# Side-chain swaps in a minibinder against a UPF0102 protein

The target is the UPF0102 protein SAMN02745174_00709 from Fusobacteriaceae.

Target sequence: MISNRSKGFIYEEKAISFLEKEGLHILCKNYMGSYGELDIICKKDKTLIFVEVKYRKNSDYGYGQEAIDTKKQRRLYYTAMEYIRKNRYYNWSIRFDAVIFLDEKIHWIKNILWGDEIGF

Starting minibinder: NEELLEAAREATEALLRAGPETVRPRLMSASQLAEELLVKGSGSQKAEARRMLEQHEKVAKKFGISFEAVLAFVRQAIKDQ

Computed backbone of the complex, before any changes:
Amino acid sequence: MISNRSKGFIYEEKAISFLEKEGLHILCKNYMGSYGELDIICKKDKTLIFVEVKYRKNSDYGYGQEAIDTKKQRRLYYTAMEYIRKNRYYNWSIRFDAVIFLDEKIHWIKNILWGDEIGF
Amino acid sequence: NEELLEAAREATEALLRAGPETVRPRLMSASQLAEELLVKGSGSQKAEARRMLEQHEKVAKKFGISFEAVLAFVRQAIKDQ
């Protein structure tokens, strides 16, 4: 039986391959920041795209319906800004996406943090 | 800080040209850089930062975004760093 950590590695590699096929350039994997971790960091068209990879075995768990509470939003943003400062991407846009593996399908959800539904 | 000022100027210019898909993240980063200038900058850099924040507020209003919420988030981010 494959552990949850081993499954996470497998799905992250699948997500990277998928994102590359979609034209994104991978910059970093498993970034360990002062405020948290980012699974995949990539870029396209002067936009830094920070991707969270999730695996769901049971469709009864709501797809993309997990609440992103204020604390999680802050941690994601702080970690992204840390990356921007270290690498001098100050004039680049940022975007947060998710790649969700559900029932053997890949679901790429763009703009999960600052979409219309989150309301900044 | 000259590098911070140049970054804030570039981010503000990009924000002024932003469409609906990119306006929110550009607003967040541009406003954070300008707010940092209010903390770290010289008097003239602070004055320029204030003018940039006025532009950011106008953009937020144009797109129906609460600039008060943007500033609250950004100021907390600066405090946490």

All structures and binding outcomes here are a model's predictions, computed rather than measured.

## Design 1: A77L

The first swap, A77L in the binder's fourth helix, is expected to hurt. The alanine rests against target Y78, and with leucine there the model cannot place the binder reliably. A methyl group may be about all that fits beside this ring. The starting design remains our template, the best so far and the basis for the next swap.

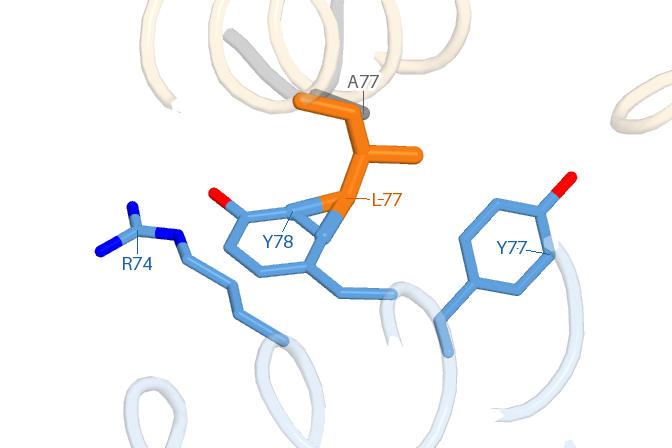
Binder swap A77L beside target R74, Y77 and Y78, with the old side chain gray, the new one orange and target residues blue. These views use one predicted model apiece and draw its polar contacts as dashes; a bond that most other predictions lack is treated as absent in the text.

## Design 2: E10Q

E10Q, in helix 1, is computed to be favorable. The glutamate only grazes target N91, while the glutamine grazes both Y90 and N91. Elsewhere, binder R24 loses its packing against target W114. Removing a negative charge may suit this uncharged patch, though such light contacts hardly explain the gain. Q10 goes into the template.

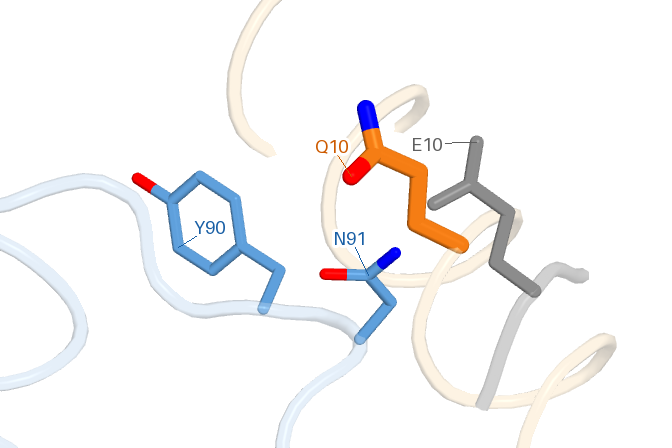
Binder swap E10Q with target Y90 and N91.

## Design 3: Q76W

Q76W is predicted to be strongly deleterious. From helix 4, the glutamine brushes target R74 and Y78, whereas the tryptophan design has no dependable binding geometry. An indole can stack on arginine or tyrosine, but it needs room, which this spot may lack. We keep Q76.

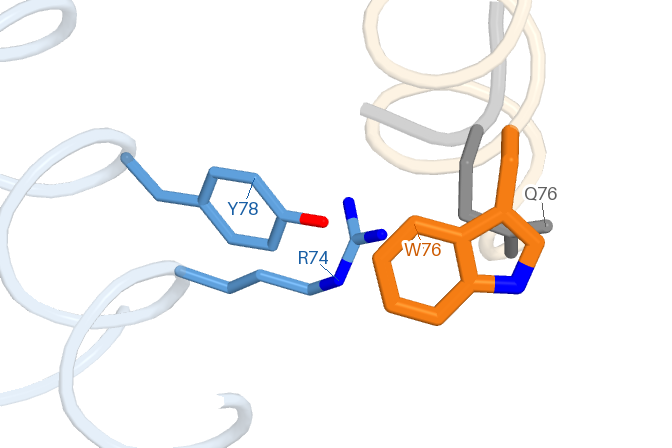
Binder swap Q76W, overlaid on the template's pose, near target R74 and Y78.

## Design 4: R24F

With R24F in helix 2, the design is far inferior to the template by the score. The arginine lies against target F120 and hydrogen-bonds to its backbone. Phenylalanine could offer packing but has no side-chain donor, which may be why the model no longer settles on a complex. R24 stays.

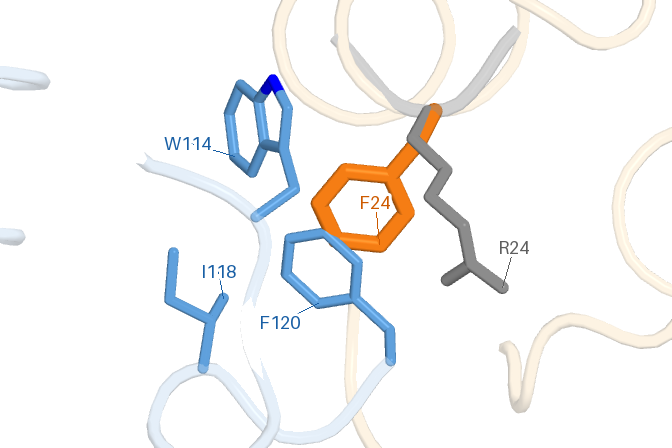
Binder swap R24F, superimposed on the template's pose, with target W114, I118 and F120.

## Design 5: D80T

Near the end of helix 4, D80T is expected to hurt badly. The aspartate both packs against target Y78 and hydrogen-bonds to it; with threonine, the binder's position becomes uncertain. A carboxylate is a good partner for a tyrosine hydroxyl, and a neutral, branched side chain probably cannot reproduce that pairing. The swap is dropped.

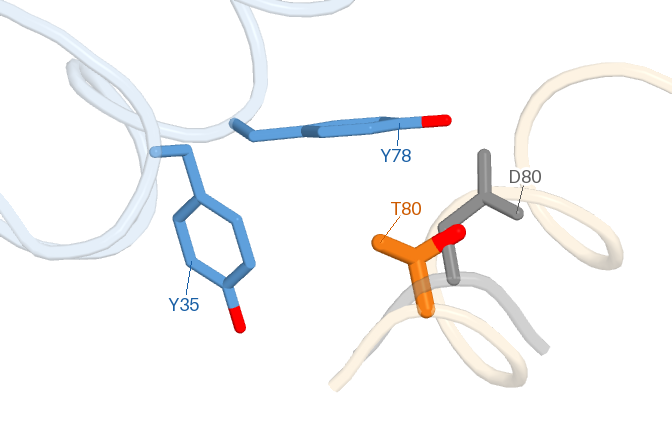
Binder swap D80T alongside target Y35 and Y78.

## Design 6: I65K

The loop swap I65K is computed to be highly unfavorable. The isoleucine makes only glancing contact with target F120, and the lysine design gives no trustworthy structure to compare. So small a contact does not account for so large a loss. Perhaps I65 also supports the binder's own hydrophobic packing, where a charge would be costly. The template is unchanged.

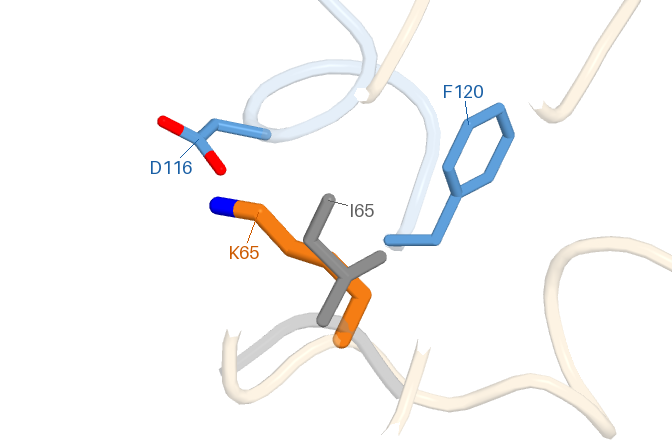
Binder swap I65K with target D116 and F120.

## Design 7: I65V

I65V, at the same loop position, is inferior to the template by the score, though less severely than lysine. Valine actually packs against target F120, which isoleucine only skims, but binder R26 loses its packing on target S93. Since even removing one carbon is costly, the full isoleucine shape may help hold the binder's helices in register. We retain I65.

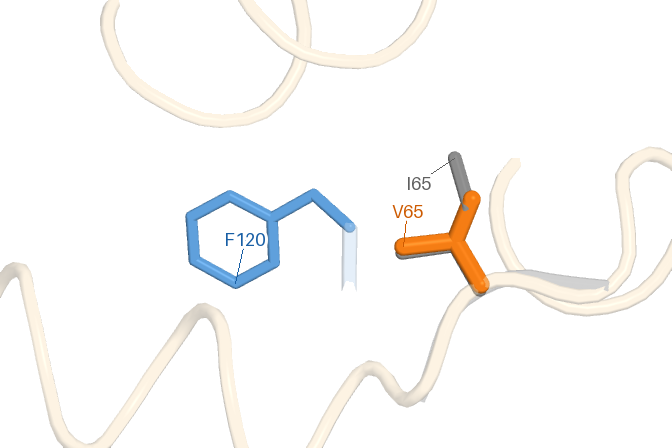
Binder swap I65V next to target F120.

## Design 8: F73I

In helix 4, F73I is predicted to be very deleterious. The phenylalanine sits against target R74 and Y77, and without it no reliable docking emerges. A flat ring suits both an arginine and a tyrosine neighbor, so the likely lesson is that hydrophobicity alone is insufficient here. F73 remains in the template.

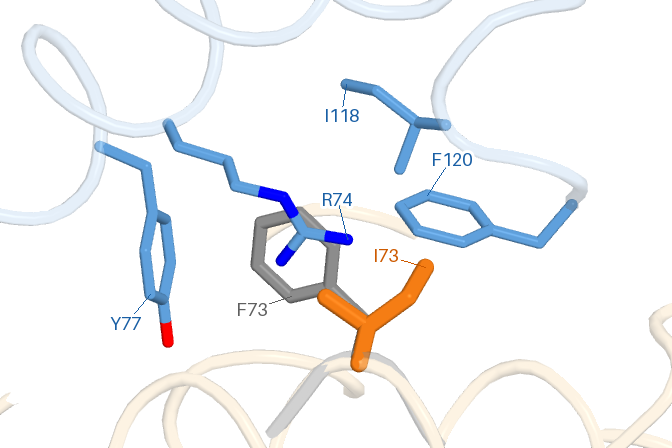
Binder swap F73I, laid over the template's pose, among target R74, Y77, I118 and F120.

## Design 9: Q32M

Q32M, in helix 2, is computed to be unfavorable. Glutamine packs against target Y77 and hydrogen-bonds to it. Methionine gives up that bond and spreads across target Y77, Y78 and M81.

The effects reach further. Binder Q10 gains packing on target Y90, and binder S29 and E36 gain hydrogen bonds to target Y77 and Y78, respectively. Meanwhile, target Y77 loses its bond to the backbone of binder M28, and target Y78 loses both the packing of binder A77 and the bond from binder D80. The original arrangement around the two tyrosines seems to be worth more than its replacement, and we keep Q32.

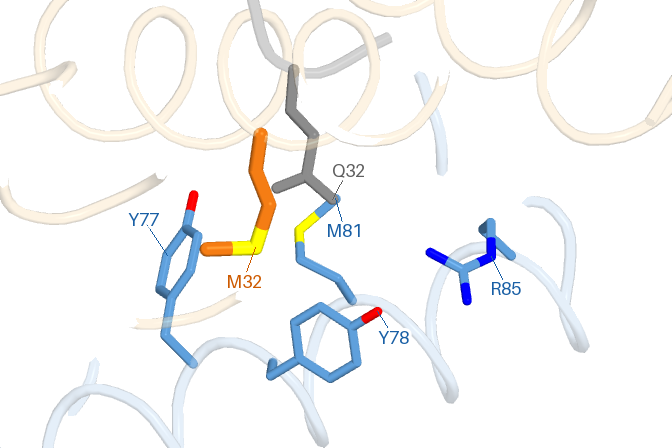
Binder swap Q32M with target Y77, Y78, M81 and R85.

## Design 10: A7L

A7L is expected to hurt a great deal. This helix 1 alanine lies against target Y90, and the leucine design cannot be positioned with confidence. As at binder position 77, the small side chain probably lets a helix approach a tyrosine closely, and extra bulk would push them apart. The alanine stays.

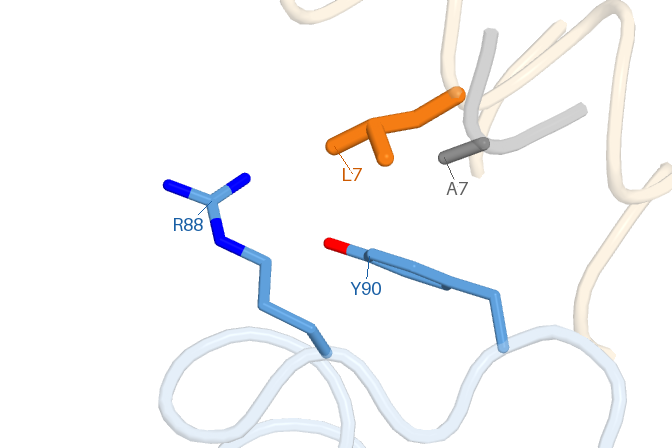
Binder swap A7L near target R88 and Y90.

## Design 11: D80L

Back in helix 4, D80L is far inferior by the score. No credible pose remains to show what becomes of the aspartate's contact with target Y78, but a leucine side chain cannot supply its hydrogen bond. Taken with threonine, this suggests that the carboxylate itself matters. The template keeps D80.

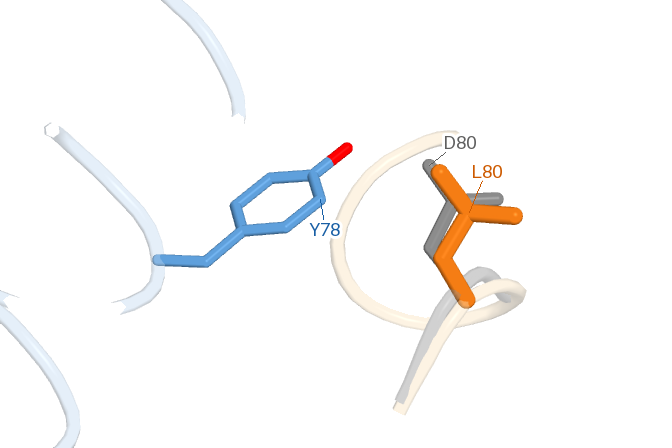
Binder swap D80L, overlaid on the template's pose, beside target Y78.

## Design 12: M28R

The helix 2 swap M28R is predicted to be severely deleterious. Methionine nestles among target Y77, W114 and F120, and its backbone hydrogen-bonds to that same tyrosine. With arginine, the binding mode is unresolved. A flexible, nonpolar chain suits this aromatic cluster, whereas a longer, charged one is presumably hard to fit and costly to strip of water. We discard the swap.

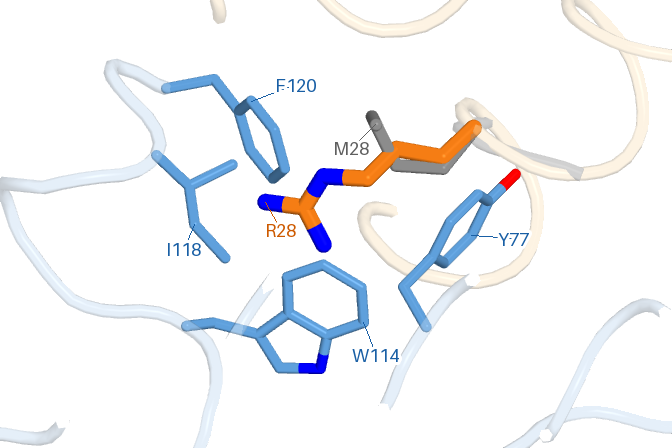
Binder swap M28R, superimposed on the template's pose, with target Y77, W114, I118 and F120.

## Design 13: R24H

R24H, also in helix 2, is computed to be strongly unfavorable. The template's arginine holds target F120 through packing and a bond to its backbone, while histidine leaves the complex poorly defined. Histidine can donate a hydrogen bond, but it is much shorter. Together with phenylalanine, it points to a need for both reach and a donor, and R24 is retained.

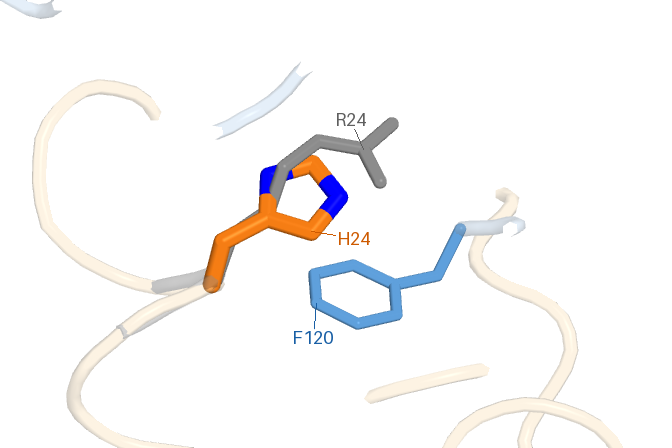
Binder swap R24H, laid over the template's pose, next to target F120.

## Design 14: S29L

S29L is expected to help. Both serine and leucine pack against target M81 from helix 2, but leucine offers more nonpolar surface, a plausible advantage beside a methionine. Elsewhere, binder R24 regains its packing on target W114, and binder R26 loses a hydrogen bond to the backbone of target N91. L29 joins Q10 in the template.

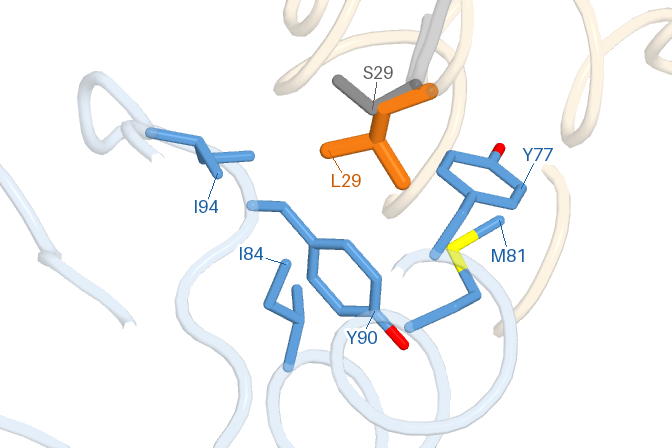
Binder swap S29L among target Y77, M81, I84, Y90 and I94.

## Design 15: Q81W

At the binder's C-terminus, Q81W is predicted to be deleterious. Glutamine rests on target Y35. Tryptophan keeps that contact, adds a hydrogen bond to it through its own backbone, and also covers target Y78, M81, E82 and R85.

However, binder Q32 no longer packs against target M81, and binder I65 and A69 both lose their packing on target F120. Accommodating the indole may shift the binder enough to loosen more valuable contacts. The template stays as it is.

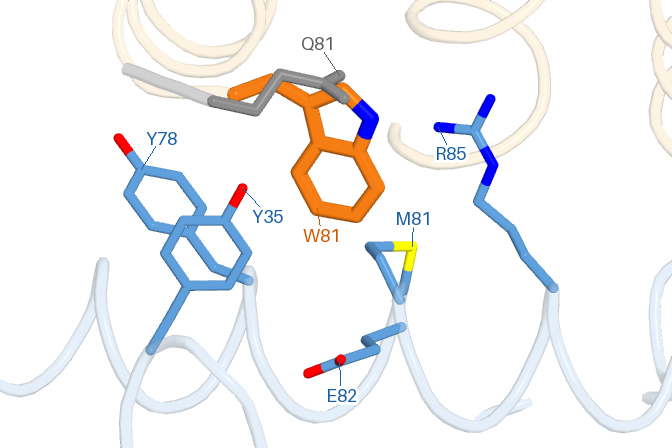
Binder swap Q81W with target Y35, Y78, M81, E82 and R85.

## Design 16: R26N

With R26N in helix 2, the design is far superior to the template by the score. Arginine hydrogen-bonds to the backbone of target W92 and packs against target S93. Asparagine preserves both interactions, and also packs on target I94 and bonds to its backbone. Its short amide can both donate and accept, which suits the exposed edge of a strand.

Helix 1 gains contacts too: binder Q10 packs against target Y90 and N91, and binder E13 hydrogen-bonds to target N91. The smaller side chain may let this whole face seat more closely. N26 is kept.

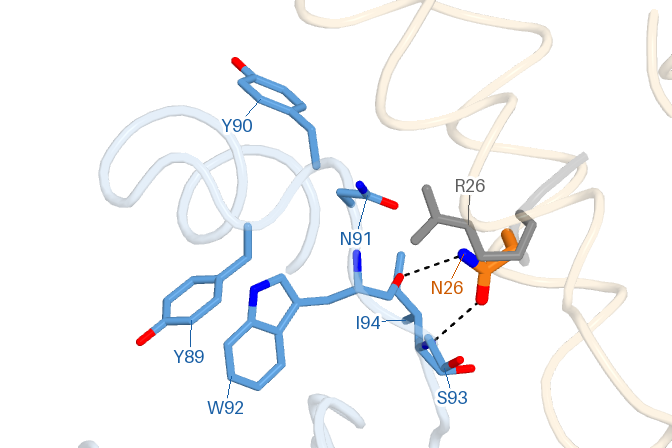
Binder swap R26N alongside target Y89, Y90, N91, W92, S93 and I94.

## The final design: E10Q, R26N and S29L

Design 16 is the best overall. It carries these three swaps, has a confidently modelled interface, and is far superior to the starting design by the score.

Final sequence: NEELLEAARQATEALLRAGPETVRPNLMLASQLAEELLVKGSGSQKAEARRMLEQHEKVAKKFGISFEAVLAFVRQAIKDQ

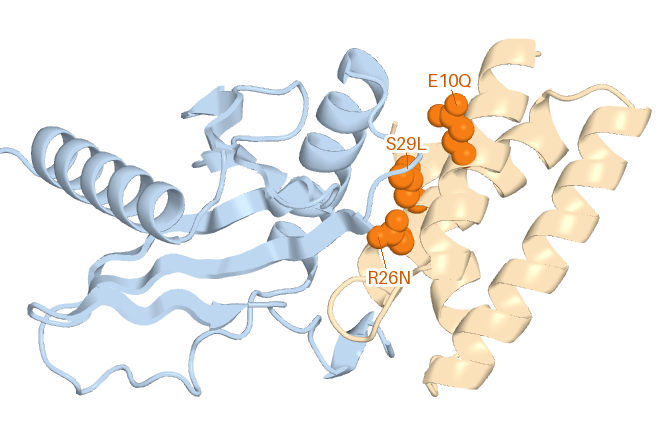
The whole final complex, with the target pale blue, the binder pale orange and the side chains changed by E10Q, R26N and S29L as orange spheres.

## What this target wants from a binder

Along helix 2, the predictions favor a short amide at binder position 26, bonded to the backbone of target W92 and I94, the source of the largest computed gain. They favor nonpolar side chains nearby: binder M28 among target Y77, W114 and F120, and binder L29 against target M81, I84 and I94. They also prefer a long donor at binder position 24 for the backbone of target F120, and glutamine at position 32 for target Y77.

On helix 4, the preferred residues are an aromatic F73 against target R74 and Y77, and an acidic D80 bonded to target Y78. Elsewhere in the binder, neutral glutamine is favored over glutamate at position 10, and isoleucine over valine or lysine at 65. Binder E3 and E36 form salt bridges with target R88 and R85, respectively, but no swap tests their value.

The predictions argue against adding bulk at binder A7, A77 or Q76, putting a charge at 28 or 65, and trading hydrogen-bonding side chains at 24, 32 or 80 for hydrophobic ones. As Q32M and Q81W suggest, extra local packing is not expected to help when established contacts are lost in exchange.